Antibody mutations at the surface of a bacterial UPF0033 protein

The surface we are looking at is a loop bearing leucine, cysteine and proline, flanked by helices that mix greasy side chains with polar and charged ones. It belongs to our target, a bacterial UPF0033 domain-containing protein, and an antibody Fv covers it. Every structure and every change in binding here comes from computation, and none from measurement.

Here is the target: MSDITPDLELDLRGLLCPMPMVKVSQNISSVPVGGVIRAIATDAGAMADIPAWAKSTGNELLQAEQVDSEYVFLVKRVK

And here is the starting antibody: VH: EVQLVESGPGLVQPSQSLSITCTVSGFSLKDDLVHWVRQSPGKGLEWLGVILFDGSVFYNAAFISRLSITKDNSKSQVFFKMNSLQPNDTAVYYCDRLDVDDFRTDYWGQGTLVTVSA VL: DVLMTQSPLSLPVSLGDQASISCRSSQTPLYKNSSIYVEWYLQKPGQSPKLLIYKSSNRFYGVPDRFSGSGSGTDFTLKISRVEAEDLGVYYCFQLPHRQFTFGGGTKLEIK

This is the structural model for those sequences.
């Protein structure tokens, strides 16, 4: 577990690729610049999609980690 | 009463650019996505790309070098631009709603025929 | 790249017959519990495609219960229990693997 306190938590379990990434895209403007989204997903495709989205949009991926059958992401809004 | 309406030029000369505007009603571009599809006799239905909520775009790799999709949420419009058209780009071009909550492509525009002259 | 292969390409039927159309995805699951799902559309002559089935088996609003979808893994089927005249047209499957969306080539349902 990260000791970063997220500004928004997204429960994306049960969503299939590419929907976890789409939901992060939908919510990134709901946090302030510098704010953090914590997202949890169960589709392994999220481990490819969310990092690629962060890179292409210039947002910062602080953490991408598998915990058992779940995938946990911390994404910082840069702009 | 979700509606999508494509507005395009009809005829395009070879090597020129195509611009199509998709105007939507009955939903907000902040809540659902629009993606683009074309249909031609030789290639059937081809998915072209989708613009995400943050303005980033995922393109079909075959079109990424010549395709640009943008939007204006306040006008309820999505803009499609494709460069360097050739006769085999002749097709009906559609914009479609991708419903995010149920993850389904549930409504299609009527389509706009674009003919690229030989 | 992912391909969606539909069969048959043409399906001649009599009204009242059962019809069955299949789609196969070339994508293999990346992980054990990963799954894919498809949408099914009908395009009637002169019209845009219309959604029939989403998430492989869910009927869209207003779609008659004679339409059913099934399948898992890479193999998917659309069935029509009793074909009616308004069911004629071209059927397409559509899949959303990894950030790329792929249509099947279509199946024309037509009267003998």
């Amino acid at each position: 577990m990260s000791d970063i306190t997220p500004d928004l938590e997204l429960d994306l379990r049960g969503l299939l690729c590419p929907m976890p990434m789409v939901k992060v895209s939908q919510n990134i403007s709901s946090v302030p610049v510098g704010g953090v989204i914590r997202a949890i997903a169960t589709d392994a495709g999220a481990m490819a999609d969310i990092p690629a989205w962060a890179k292409s949009t210039g947002n910062e991926l602080l953490q991408a980690e598998q915990v058992d059958s779940e995938y946990v992401f911390l994404v910082k809004r840069v702009k | 009463e979700v509606q999508l309406v494509e507005s395009g030029p009809g005829l395009v000369q070879p090597s020129q650019s195509l611009s199509i505007t998709c105007t939507v009603s009955g939903f907000s571009l902040k809540d659902d996505l629009v993606h683009w599809v074309r249909q031609s006799p030789g290639k059937g239905l081809e998915w072209l790309g989708v613009i995400l909520f943050d303005g980033s775009v995922f393109y079909n790799a075959a079109f990424i070098s010549r395709l640009s999709i943008t939007k204006d949420n306040s006008k309820s419009q999505v803009f499609f631009k494709m460069n360097s058209l050739q006769p085999n780009d002749t097709a009906v071009y559609y914009c479609d709603r991708l419903d995010v909550d149920d993850f389904r492509t549930d409504y299609w525009g009527q389509g706009t025929l674009v003919t690229v002259s030989a | 790249d992912v391909l969606m292969t539909q069969s048959p390409l043409s399906l001649p039927v009599s009204l009242g017959d059962q019809a069955s159309i299949s789609c196969r995805s070339s994508q293999t699951p990346l992980y054990k519990n990963s799954s894919i799902y498809v949408e099914w559309y009908l395009q009637k002559p002169g019209q845009s495609p219309k959604l029939l089935i989403y998430k492989s088996s869910n009927r869209f609003y207003g779609v008659p219960d004679r339409f059913s979808g099934s399948g898992s893994g890479t193999d998917f089927t659309l069935k029509i229990s009793r074909v009616e005249a308004e069911d004629l047209g071209v059927y397409y499957c559509f899949q959303l693997p990894h950030r790329q969306f792929t249509f099947g080539g279509g199946t024309k349902l037509e009267i003998k």

Residues are numbered sequentially along each chain, not by an antibody scheme. At the start, the heavy chain lies mainly along the target helix running from M19 through Q26, and also reaches target W53. The light chain meets target L16 and C17 in the loop, and A44 and D49 on another helix. Each mutant is built on the running best and compared with it.

Mutant 1. We begin with heavy D54N, in CDR-H2, where the aspartate hydrogen-bonds to target S25 and W53 and rests against the tryptophan. Predicted affinity falls sharply, and no reliable pose emerges. Asparagine keeps the size but loses the charge and trades an acceptor oxygen for a donor group, so the site probably prefers a carboxylate.

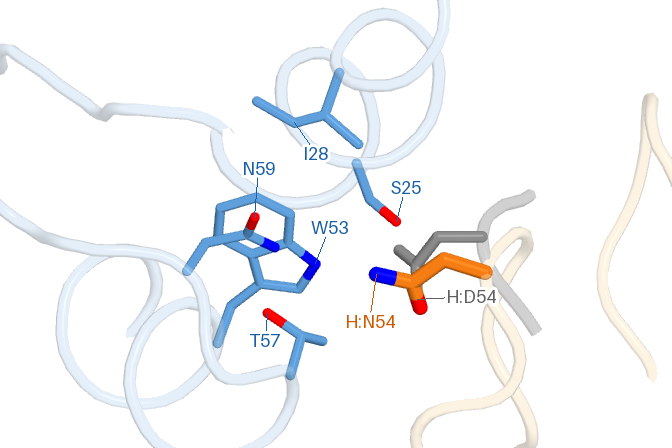
Heavy D54N near target S25, I28 and W53, with the old side chain in gray, the new one in orange and target residues in blue. The close-ups each come from a single predicted structure, whose polar contacts are dashed; the text goes by what most predictions agree on, which may be fewer bonds.

Mutant 2. Heavy V100W changes a CDR-H3 valine that sits against target M19, V22 and K23. The result is a steep fall in predicted affinity. The complex cannot be modelled with confidence, but a plausible reading is that tryptophan is too bulky to lie this close to the helix.

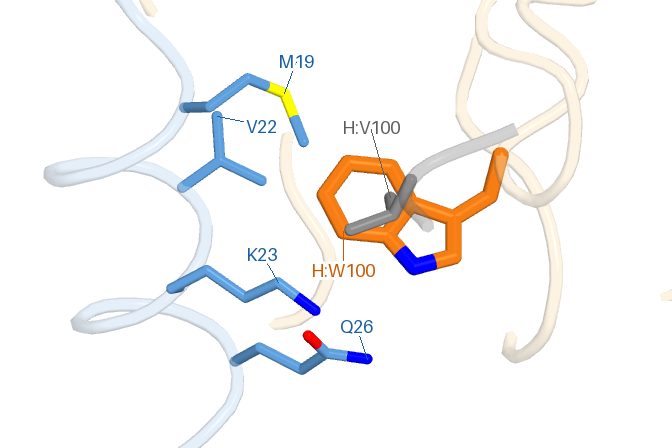
Heavy V100W beside target M19, V22, K23 and Q26.

Mutant 3. Heavy D54L returns to the aspartate bonded to target S25 and W53. Again predicted affinity falls a long way, leaving no trustworthy pose. A leucine side chain cannot hydrogen-bond, and grease alone seems a poor substitute, even beside a tryptophan.

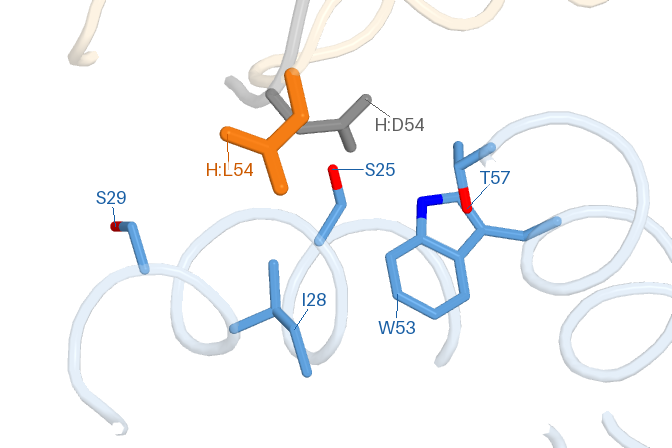
Heavy D54L with target S25, I28 and W53.

Mutant 4. Now to CDR-L3 and light R99P, where the arginine lies against target D49 and forms a salt bridge with it. Predicted affinity falls. The proline only grazes target C17, and although heavy F58 picks up target P18, that apparently does not repay the lost charge pair. The starting design remains the running best.

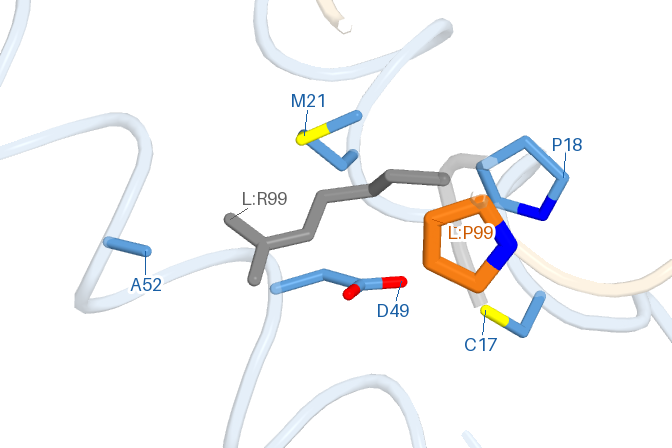
Light R99P among target C17, P18, M21 and D49.

Mutant 5. Next door, light H98F replaces a histidine that touches target C17. Predicted affinity rises, and this becomes the running best. The phenylalanine meets target P18, M21 and D49, and light Y37 gains a hydrogen bond to the backbone of target L16, while heavy V100 lets go of target M19. A nonpolar ring likely suits the proline and methionine better than histidine does.

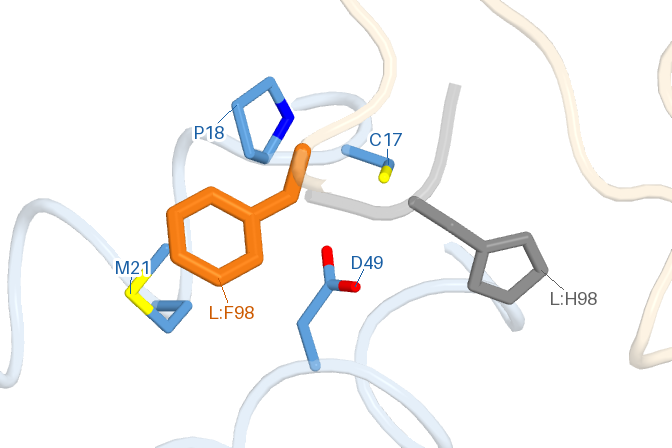
Light H98F, in superimposed structures, near target C17, P18, M21 and D49.

Mutant 6. Light P97G alters a CDR-L3 proline that only brushes target C17. We get another rise in predicted affinity, and carry the glycine forward alongside light F98. Glycine itself just skims target C17 and P18, but its surroundings rearrange. Light Y31 gains target G45 and D49, heavy F58 takes up target M21 as heavy L52 releases it, and light F98 leaves target P18 and M21. Perhaps a freer backbone lets the loops settle better.

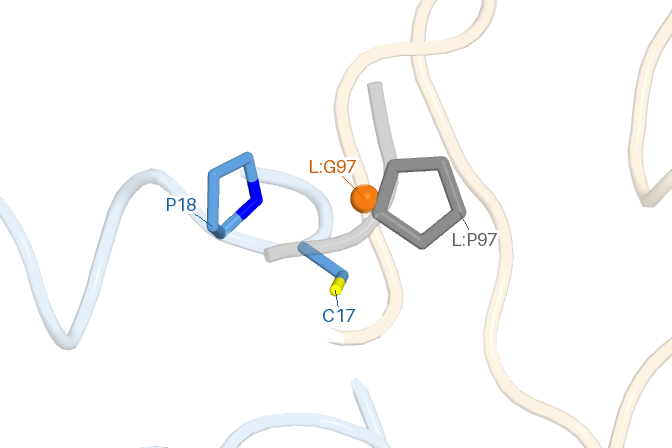
Light P97G next to target C17 and P18.

Mutant 7. Here is a pair, heavy L52R + light Y31F. The CDR-H2 leucine rests on target S25, while the CDR-L1 tyrosine touches target C17, G45, A48 and D49 and hydrogen-bonds to that aspartate. Together they bring a large fall in predicted affinity, with no dependable pose. Crowding a charged arginine against the helix could be responsible, as could removing the tyrosine hydroxyl; we cannot separate them.

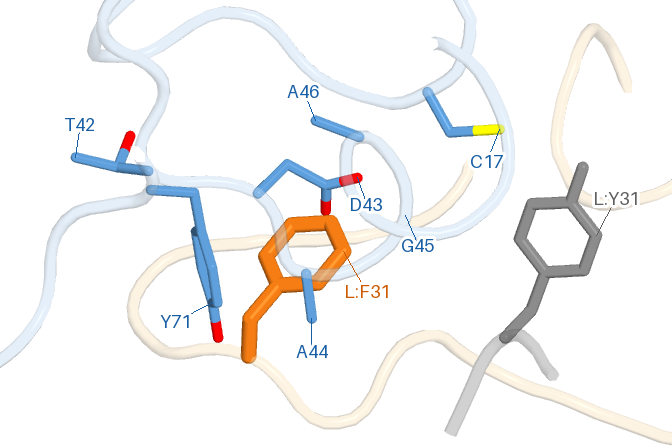
Light Y31F, in superimposed structures, near target C17, D43, A44 and G45.

Mutant 8. Light F101L swaps out a CDR-L3 ring that lies against target P18. Predicted affinity falls. Leucine holds no lasting contact with the target, and heavy L33 loses target V22. Aromatic faces pack well against proline, and the smaller side chain probably cannot reach.

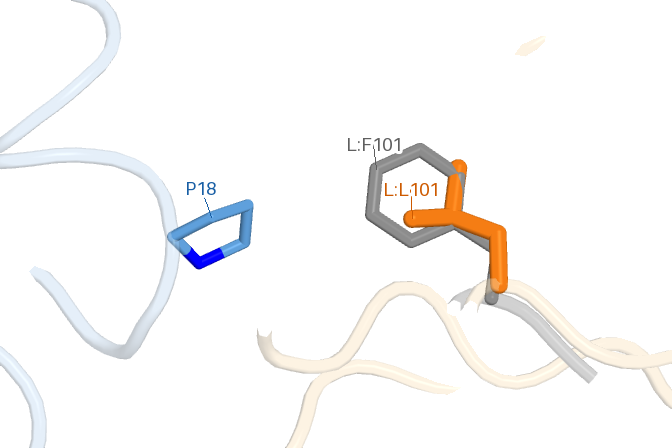
Light F101L beside target P18.

Mutant 9. In CDR-L1, light S34G removes a serine side chain that hydrogen-bonds to target D43 and the backbone of target G45. The fall in predicted affinity is large. Glycine makes no stable contact, light Y31 loses its bond to target D49, and heavy L33 and F53 lose contacts across the interface. This small hydroxyl seems to help seat the whole antibody.

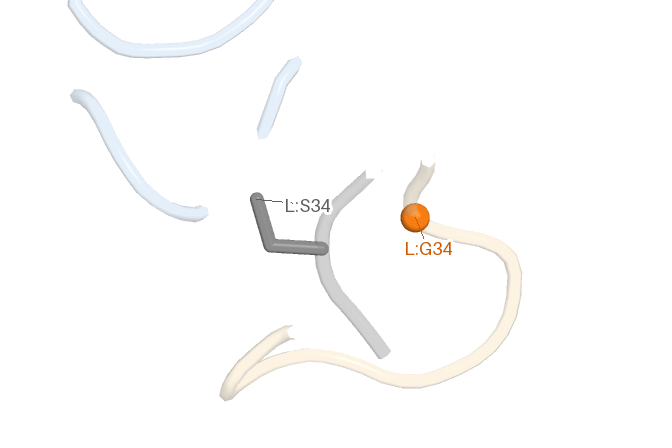
Light S34G, in superimposed structures, with no target residue near enough to be drawn.

Mutant 10. Consider heavy F58W + light Y37R. The CDR-H2 phenylalanine sits on target M21; the CDR-L1 tyrosine touches target L16 and bonds to its backbone. Predicted affinity falls heavily. The tryptophan covers target P18 as well as M21, and the arginine still touches target L16 but bonds to the backbone of target C17 instead. Other contacts come and go, and light Y31 loses target C17 and its bond to target D49. That disturbance may be the cost, though we cannot assign it to either mutation.

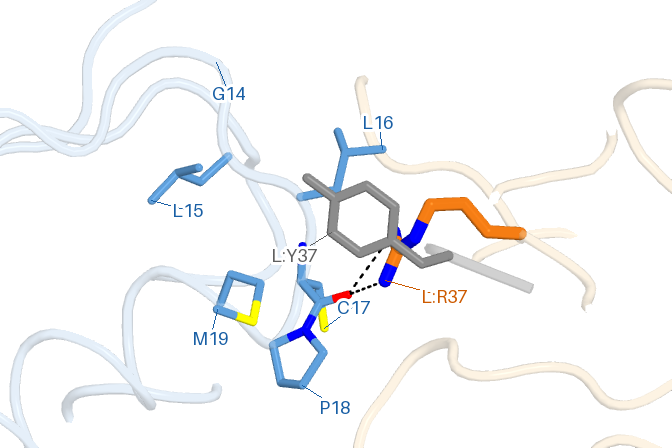
Light Y37R along target L16, C17, P18 and M19.

Mutant 11. Heavy F53P + heavy D54E changes two neighbors in CDR-H2. The phenylalanine touches target V22, S25 and Q26, with a backbone hydrogen bond to S25, and the aspartate bonds to target S25 and W53. Predicted affinity rises, so both join the running best. Proline keeps contact with target S25 and Q26. Glutamate preserves both hydrogen bonds, adds a backbone one to target S25, and extends to target I28, while heavy D31 and V100 engage target Q26. Unlike asparagine and leucine, it retains the carboxylate, and proline may stiffen the turn, but the credit belongs to the pair.

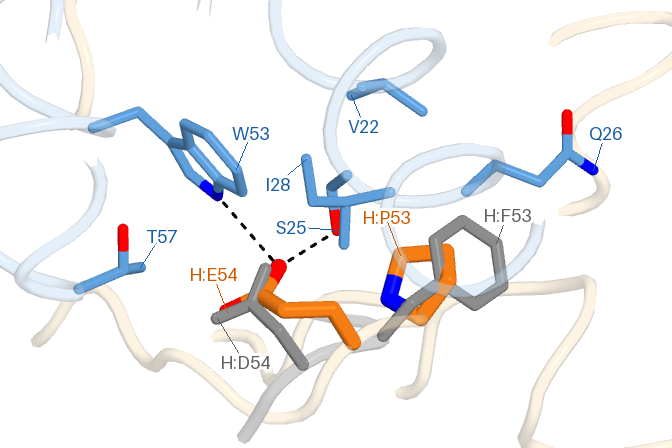
Heavy F53P + heavy D54E with target V22, S25, Q26, I28 and W53.

Mutant 12. Light F98V replaces a phenylalanine that by now only grazes target C17. Down goes predicted affinity, and by a wide margin. Valine has no persistent target contact, light Y31 loses its packing on target A48 and D49, and light S35 loses target L16. The ring's own contacts do not explain this; it may instead prop up CDR-L1.

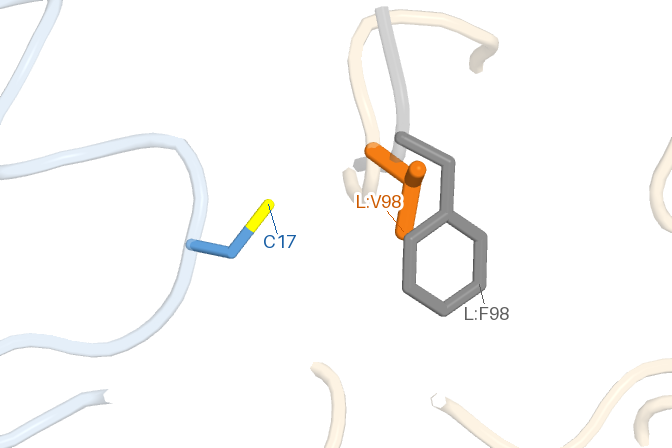
Light F98V near target C17.

Mutant 13. With heavy L52M we revisit the leucine resting on target S25. Predicted affinity holds about level, and the running best keeps leucine. Methionine reaches target M21 and V22 as well as S25, so a flexible nonpolar chain appears to fit, but touching more residues brings no evident gain.

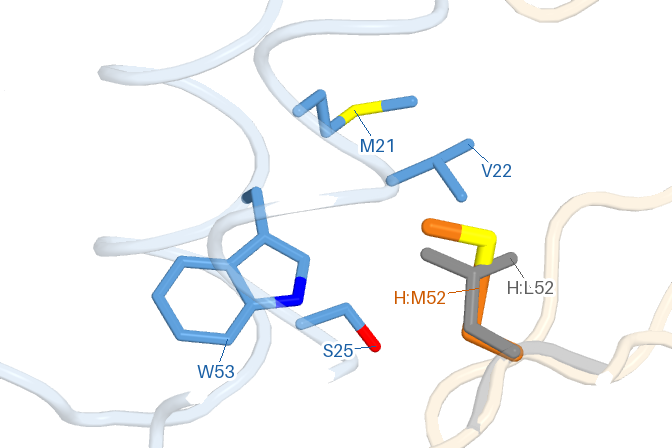
Heavy L52M among target M21, V22, S25 and W53.

Mutant 14. Heavy L52T acts on that same leucine against target S25. This time predicted affinity falls steeply. The pose shifts, with threonine landing on target P18 and V22, and heavy P53 leaving target S25 and Q26 for V22. Shorter and more polar than leucine or methionine, threonine probably cannot keep CDR-H2 in register along the helix.

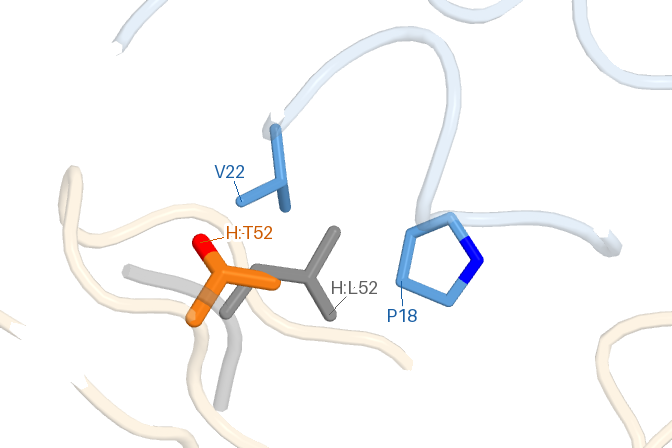
Heavy L52T, in superimposed structures, with target P18 and V22.

Mutant 15. Light G97H + light F101E changes the glycine that skims target C17 and P18, and the ring lying on P18. Predicted affinity falls far below that of the running best. Histidine settles against target C17, but glutamate finds no lasting partner, and light R99 loses target M21 and its salt bridge to target D49. Losing the ring fits what we saw in mutant 8, though histidine may also crowd the loop.

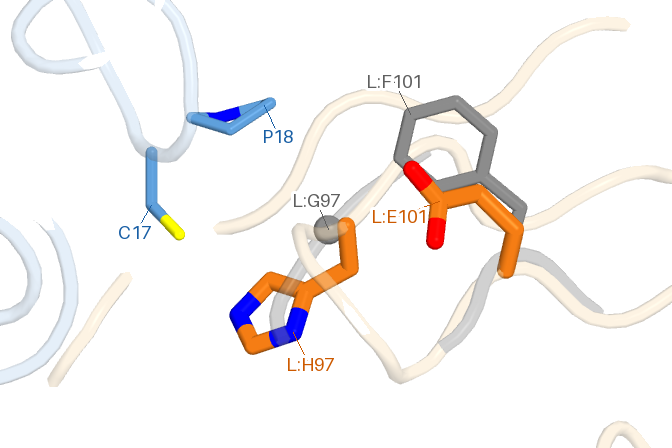
Light G97H + light F101E beside target C17 and P18.

The best design overall is therefore mutant 11, carrying light P97G + light H98F + heavy F53P + heavy D54E. Its interface is modelled with confidence, and its predicted affinity is far above that of the start.

Here is its sequence: VH: EVQLVESGPGLVQPSQSLSITCTVSGFSLKDDLVHWVRQSPGKGLEWLGVILPEGSVFYNAAFISRLSITKDNSKSQVFFKMNSLQPNDTAVYYCDRLDVDDFRTDYWGQGTLVTVSA VL: DVLMTQSPLSLPVSLGDQASISCRSSQTPLYKNSSIYVEWYLQKPGQSPKLLIYKSSNRFYGVPDRFSGSGSGTDFTLKISRVEAEDLGVYYCFQLGFRQFTFGGGTKLEIK

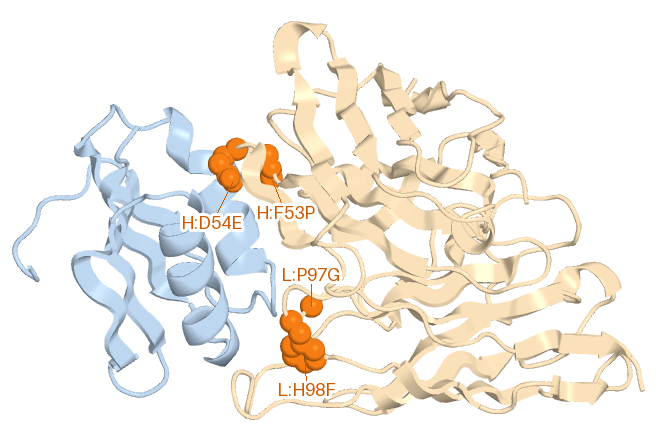
The whole final complex, with the target in pale blue, the antibody in pale orange and side chains that differ from the start as orange spheres.

So what does this target want? On the heavy chain, the predictions favor a carboxylate at 54 facing target S25 and W53, best as glutamate paired with proline at 53. They favor leucine or methionine at heavy 52, and compact valine at heavy 100 against the helix. On the light chain, they favor serine at 34 for target D43, arginine at 99 for target D49, and phenylalanine at 101 for target P18, with glycine at 97 and phenylalanine at 98 apparently shaping the loops. Light Y31, light Y37 and heavy F58 also carry contacts, though none is tested alone.

The predictions argue against a neutral side chain at heavy 54, great bulk at heavy 100, a short polar residue at heavy 52, and removing the light chain's hydroxyl at 34, charge at 99 or rings at 98 and 101. Even a residue that scarcely meets the target may be holding its neighbors in place.